Nanobody variants against a glyoxalase-like domain-containing protein

The target is a glyoxalase-like domain-containing protein from the Terrabacteria group. Its site consists mainly of a helix rich in alanine and glycine, with acidic residues at one end and a strand beyond the other.

Target sequence: MELVFVLDCRAPDTLADFWAAALGYERGVFDPPYVKLTDPSGNGPPLLLQRVPEPKTVKNRMHLDLRVADMDAELARVGGLGATVVRGPFVDDGWPTTVLADPEGNEFCVIVPPGEENP

Starting nanobody: QVQLVESGGGMVQPGGSLRLSCAASGFTVEDVAMSWVRRAPGKGPEWVSTITRGEGKISYADSVKGRFTISRDNAKNTLYLQMNSLKPEDTALYYCTAVLLPFTVGTGPNSTYWGQGTQVTVSS

All structures and binding effects here are computed, not measured. Numbering runs sequentially along each chain and follows no antibody scheme. Each round changes the binder's baseline, the best design so far.

1. R53Y/T112Q alters two loops. In CDR2, R53 lies against target D72, forming a salt bridge and a backbone hydrogen bond with it. In CDR3, T112 touches target G79 and hydrogen-bonds to the A83 backbone. The pair makes predicted binding much weaker. No reliable pose emerges, and neither change can be blamed alone.

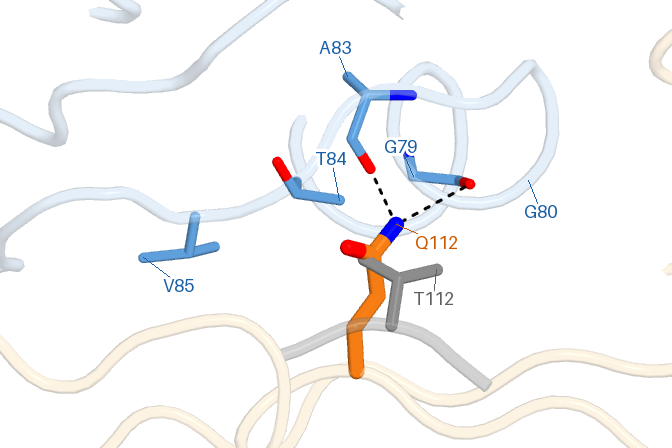
T112Q near target G79 and A83, with the old side chain gray, the new one orange and target residues blue. Each close-up shows one of several predicted models, with close polar atoms joined by dashes; the text goes by what most predictions agree on, which may be fewer bonds.

2. R53W puts an indole in place of the arginine paired with target D72. This change in the binder greatly weakens predicted binding. The complex cannot be modelled with confidence; lost charge and added bulk may both contribute.

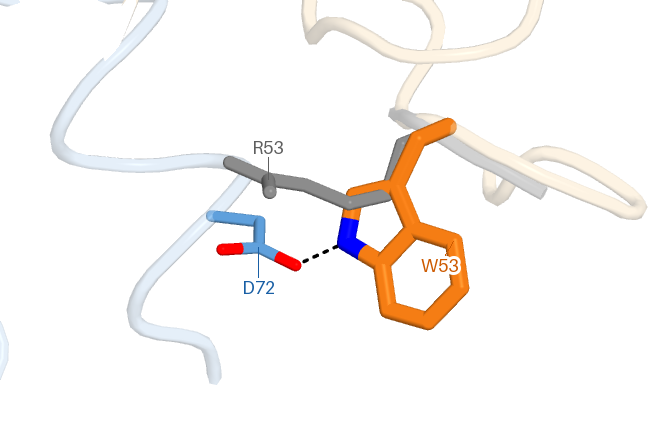
R53W beside target D72.

3. R53Q exchanges the same partner of target D72 for a neutral amide. Relative to the baseline, it weakens the computed association. Q53 still touches D72 and hydrogen-bonds to it, so the missing salt bridge is the likely cost.

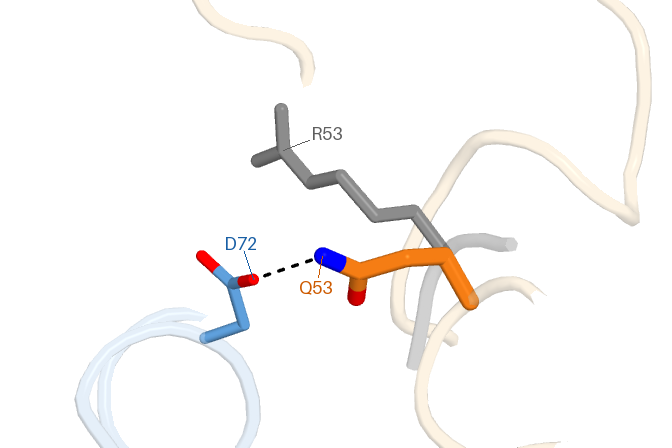
R53Q beside target D72.

4. R53Y/L101T replaces that arginine and a CDR3 leucine resting on target L75, V85 and P89. According to the prediction, the binder becomes far worse at holding the target. Its placement is uncertain, as in each round with an aromatic residue at 53, although shortening the leucine may also matter.

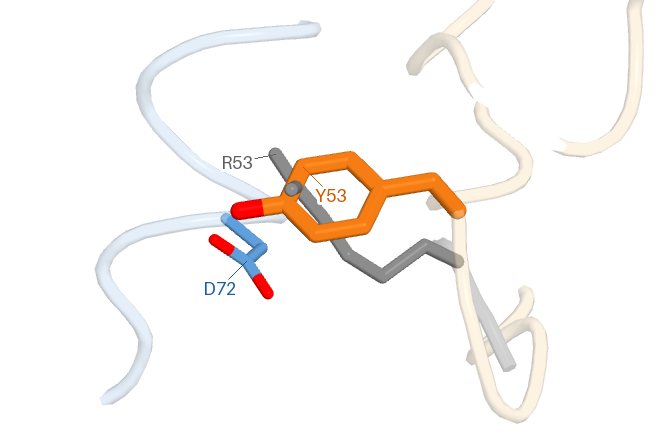
R53Y beside target D72.

5. F103S replaces a CDR3 phenylalanine that contacts target V85 and shares a backbone-to-backbone hydrogen bond with G88. In the model, the variant seems to bind more strongly than the baseline, and it is carried forward. S103 has no lasting target contact, so the contacts do not explain the gain.

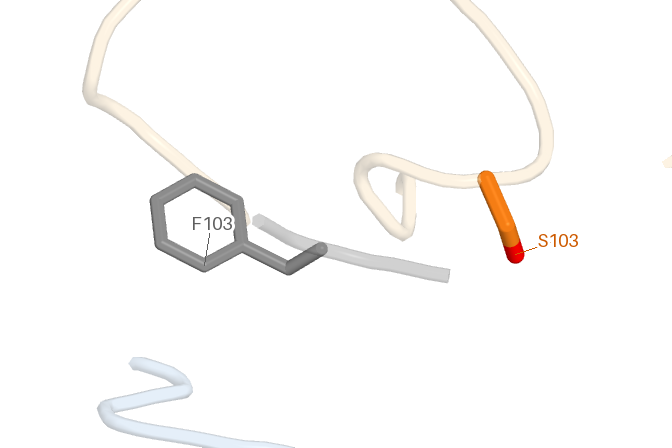
F103S, with the old binder superimposed on the new pose.

6. T52V swaps a hydroxyl for a methyl in CDR2, where T52 lies against target D72 and A73. It makes predicted binding weaker. V52 keeps both contacts, suggesting that a polar group suits this acidic neighborhood better than a hydrocarbon of similar shape.

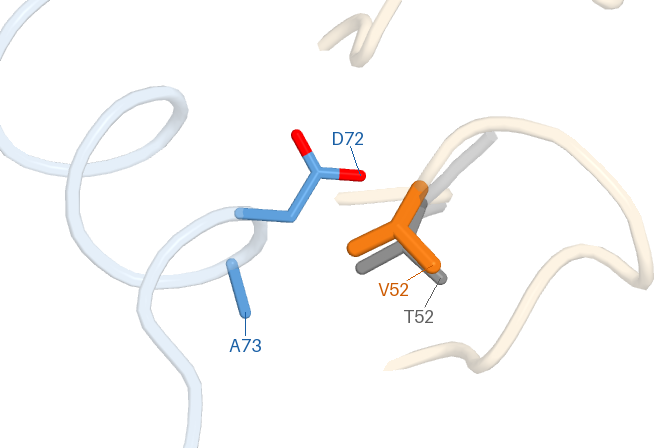
T52V beside target D72 and A73.

7. T97I/S111T enlarges two CDR3 residues: T97 rests on target G80, while S111 touches target V85 and hydrogen-bonds to its backbone. These changes greatly weaken modelled binding. I97 still meets G80, but T111 loses the hydrogen bond and only grazes V85. Crowding at either position could be responsible.

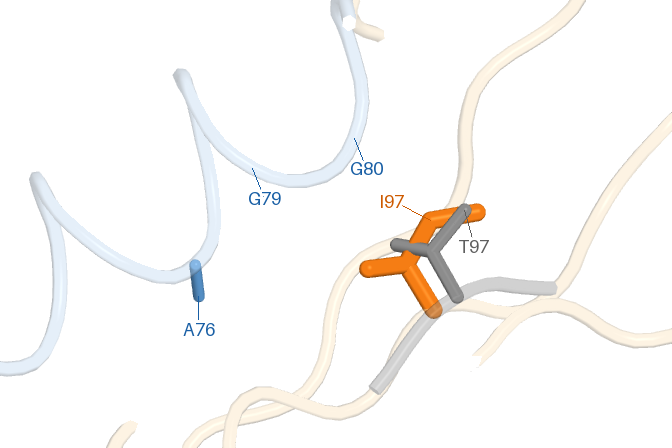
T97I near target A76, G79 and G80.

8. E30G/T107S trims residues in CDR1 and CDR3, neither in sustained contact with the target. Relative to the baseline, the pair strengthens the predicted association, and both changes are kept. The new residues make no sustained contact either. Removing a negative charge may help against an acidic target, but that effect is not isolated.

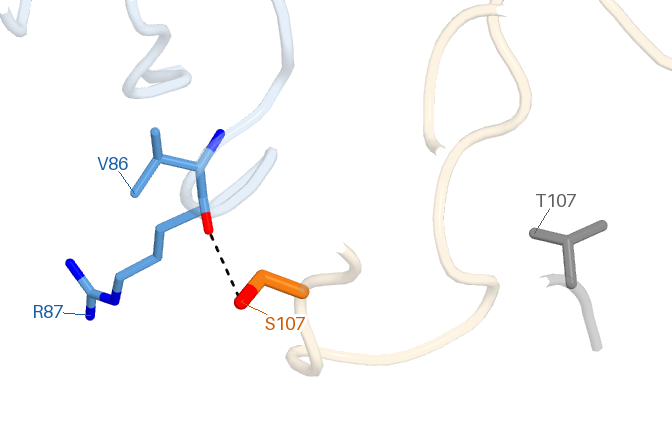
T107S near target V86 and R87, with the old binder superimposed on the new pose.

9. R53V places a short hydrophobic side chain where arginine pairs with target D72. According to the prediction, it makes the binder worse at holding the target. V53 scarcely reaches D72, and binder W114 loses a hydrogen bond to the target G80 backbone. Charge pairing again appears important, though valine, like glutamine, costs less than tryptophan.

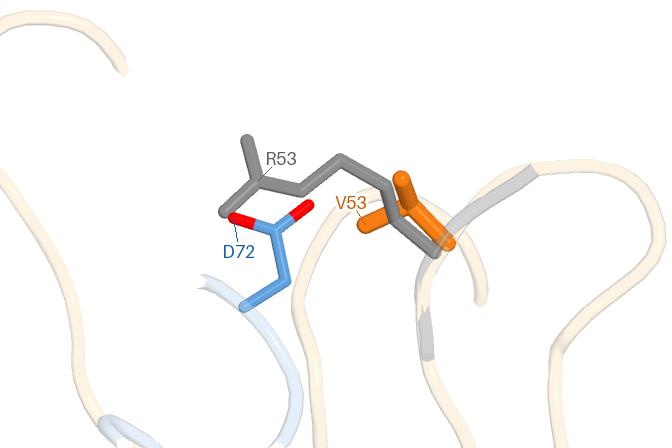
R53V beside target D72.

10. V99W enlarges a CDR3 residue that only brushes target L75, A76, G79 and V85. In the model, the variant seems to bind far less strongly than the baseline. W99 presses against L75, A76 and V85, and binder W114 gains contact with target G80, but binder T112 loses its bond to target A83. The ring probably displaces the loop from its preferred seat.

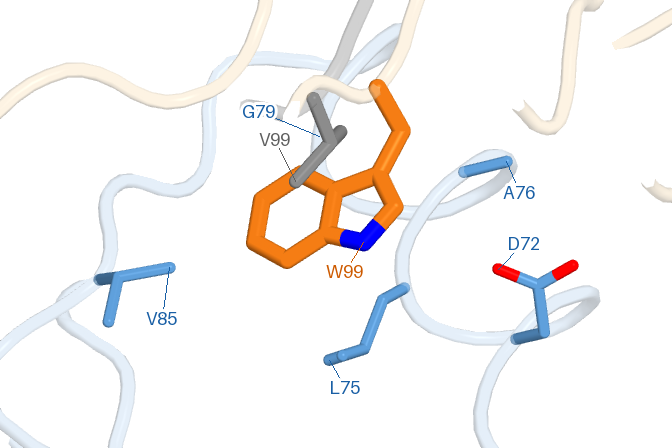
V99W among target L75, A76 and V85.

11. G106N/G108K adds side chains at two CDR3 glycines with no persistent target contact. It makes predicted binding essentially no different, and the baseline stays. Neither new residue engages the target, which may explain the tolerance.

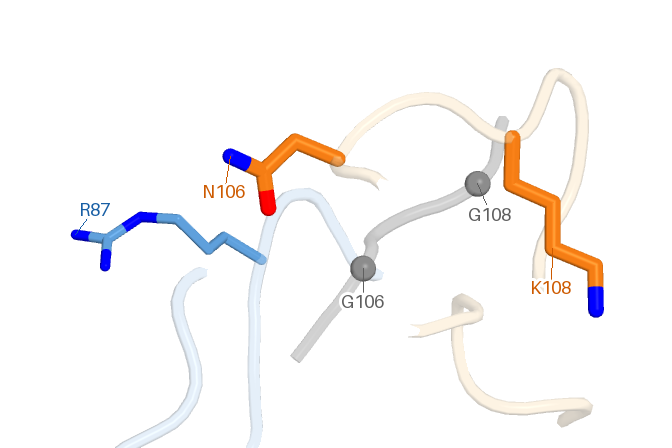
G106N/G108K near target R87.

12. V99T/S111G makes the lightly touching valine polar and removes the serine side chain at target V85. These changes leave computed binding about as it is and are not kept. T99 skims target L75 and A76, while G111 has no stable contact. Binder A33 loses contact with target D72 and binder T112 its bond to A83; new packing of binder W114 against target G80 may compensate.

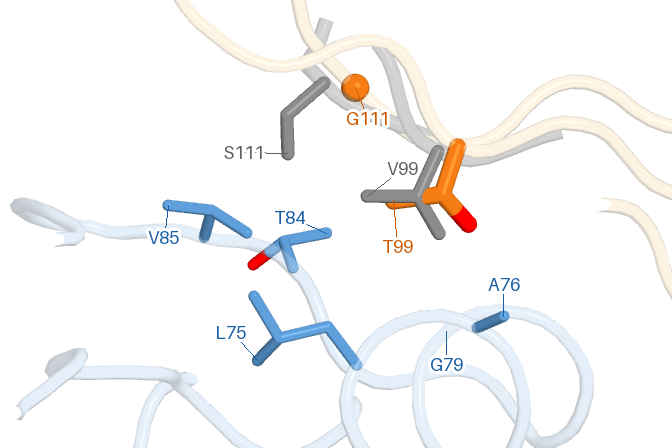
V99T/S111G near target L75, A76 and V85.

13. S35Q/V99T repeats the change at 99 and lengthens CDR1 S35, which hydrogen-bonds to the target A76 backbone. Relative to the baseline, the pair greatly weakens the predicted association. No dependable pose is found. Since V99T is tolerated in round 12, albeit with another partner, suspicion falls on glutamine being too long to fit against the helix.

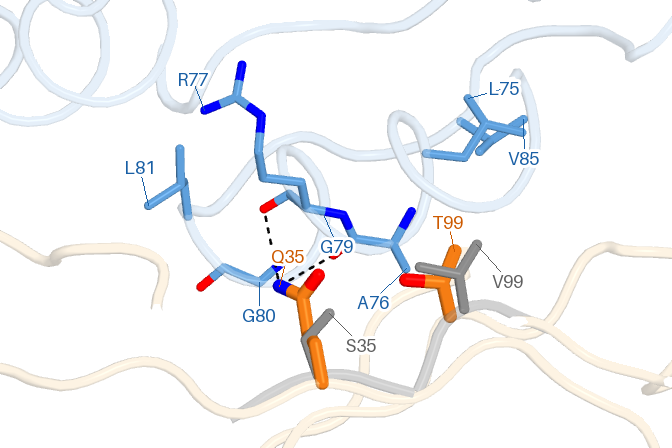
S35Q/V99T near target L75, A76 and G80.

14. S35N/S107F replaces the same partner of target A76, along with a CDR3 serine lacking regular contact. According to the prediction, the binder becomes much worse at holding the target. The pose is again unresolved. Both rounds with an amide at 35 point to limited room there, though F107 may contribute.

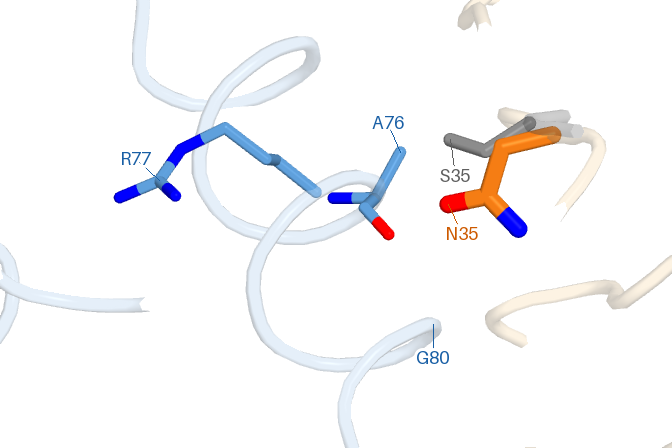
S35N near target A76, R77 and G80.

15. T97S/G106Y removes a methyl from the threonine on target G80 and adds a ring at a noncontacting glycine. In the model, the variant seems to bind more strongly, and it becomes the baseline. S97 lightly touches target A76 and G80, while Y106 makes no firm contact. Binder Y95 and W114 gain hydrogen bonds to the target backbone at G80 and G79, respectively. Binder N110 now meets target V85, to which binder S111 loses its bond. A smaller residue at 97 may let the framework approach the helix.

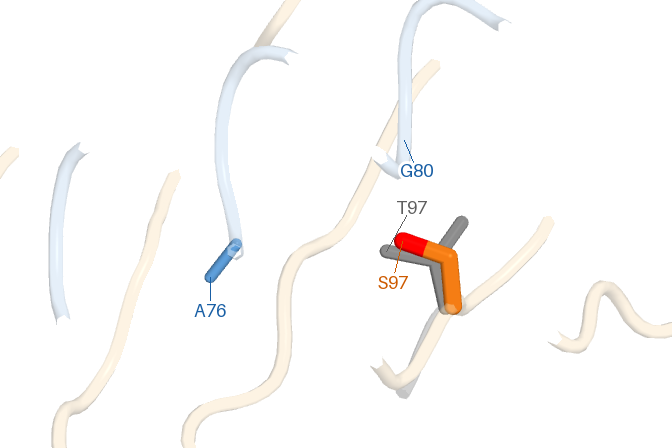
T97S beside target A76 and G80.

16. T104D/Y106G introduces an acid and restores glycine at CDR3 positions without stable target contacts. The pair makes predicted binding stronger and is carried forward. Neither new residue engages the target, but binder S111 regains its packing and hydrogen bond at target V85 as binder N110 withdraws. The benefit may come indirectly, through loop shape.

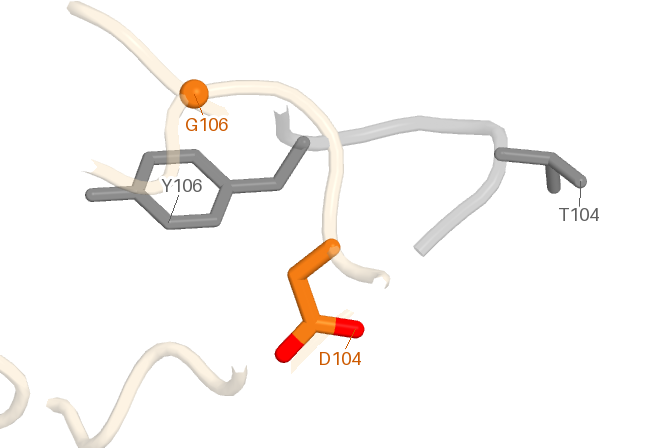
T104D/Y106G, with the old binder superimposed on the new pose.

17. L101R/T112Q replaces the leucine now on target V85 and P89 and the threonine at target G79 and A83. These changes greatly weaken predicted binding. R101 retains only P89, and Q112 shifts to target T84 without the backbone bond. Binder P45 loses contact with target D17, and binder W114 its bond to G79. The longer polar side chains probably unsettle the fit, though their effects cannot be separated.

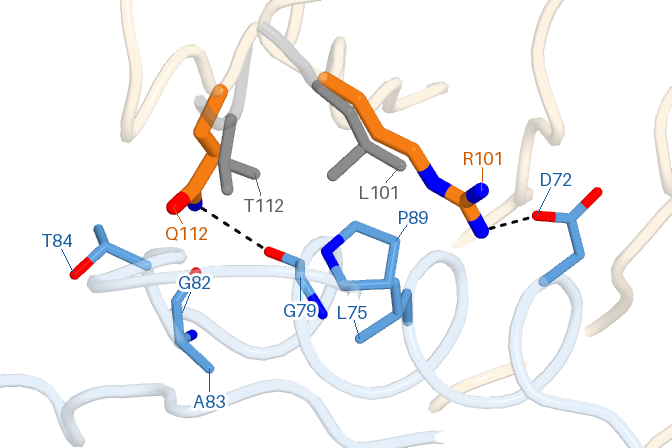
L101R/T112Q near target G79, A83, T84 and P89.

The best design is that of round 16, carrying E30G/T97S/F103S/T104D/T107S. Its interface is modelled with confidence, and it is predicted to bind far better than the start.

Final sequence: QVQLVESGGGMVQPGGSLRLSCAASGFTVGDVAMSWVRRAPGKGPEWVSTITRGEGKISYADSVKGRFTISRDNAKNTLYLQMNSLKPEDTALYYCSAVLLPSDVGSGPNSTYWGQGTQVTVSS

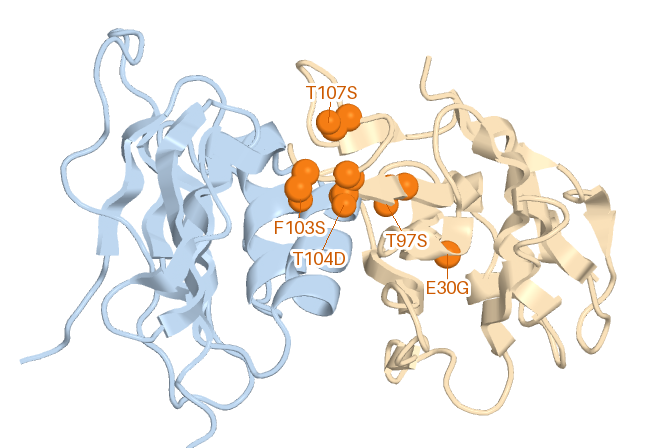
The final complex, with the target pale blue, the binder pale orange and side chains that differ from the start as orange spheres.

At the acidic end of the target helix, the predictions favor charged and polar partners: binder R53 and T52 at target D72, with the untested binder K57 pairing with D70. Along the helix they favor small side chains, with serine at binder 35 and 97 and a valine-sized residue at 99. Framework V37, P45 and W47 supply packing, while Y95 and W114 hydrogen-bond to the target backbone at its glycines.

Toward the strand, the favored binder keeps hydrophobic L101 on target V85 and P89, with T112 and S111 bonding to the target backbone, although those bonds can be lost without a net penalty. Changes at noncontacting loop positions can also help, and binder 103 does better with serine than phenylalanine. The predictions argue against neutral, especially aromatic, residues at 53, valine at 52, long polar replacements at 101 and 112 together, and added bulk facing the helix, even when it creates new contacts.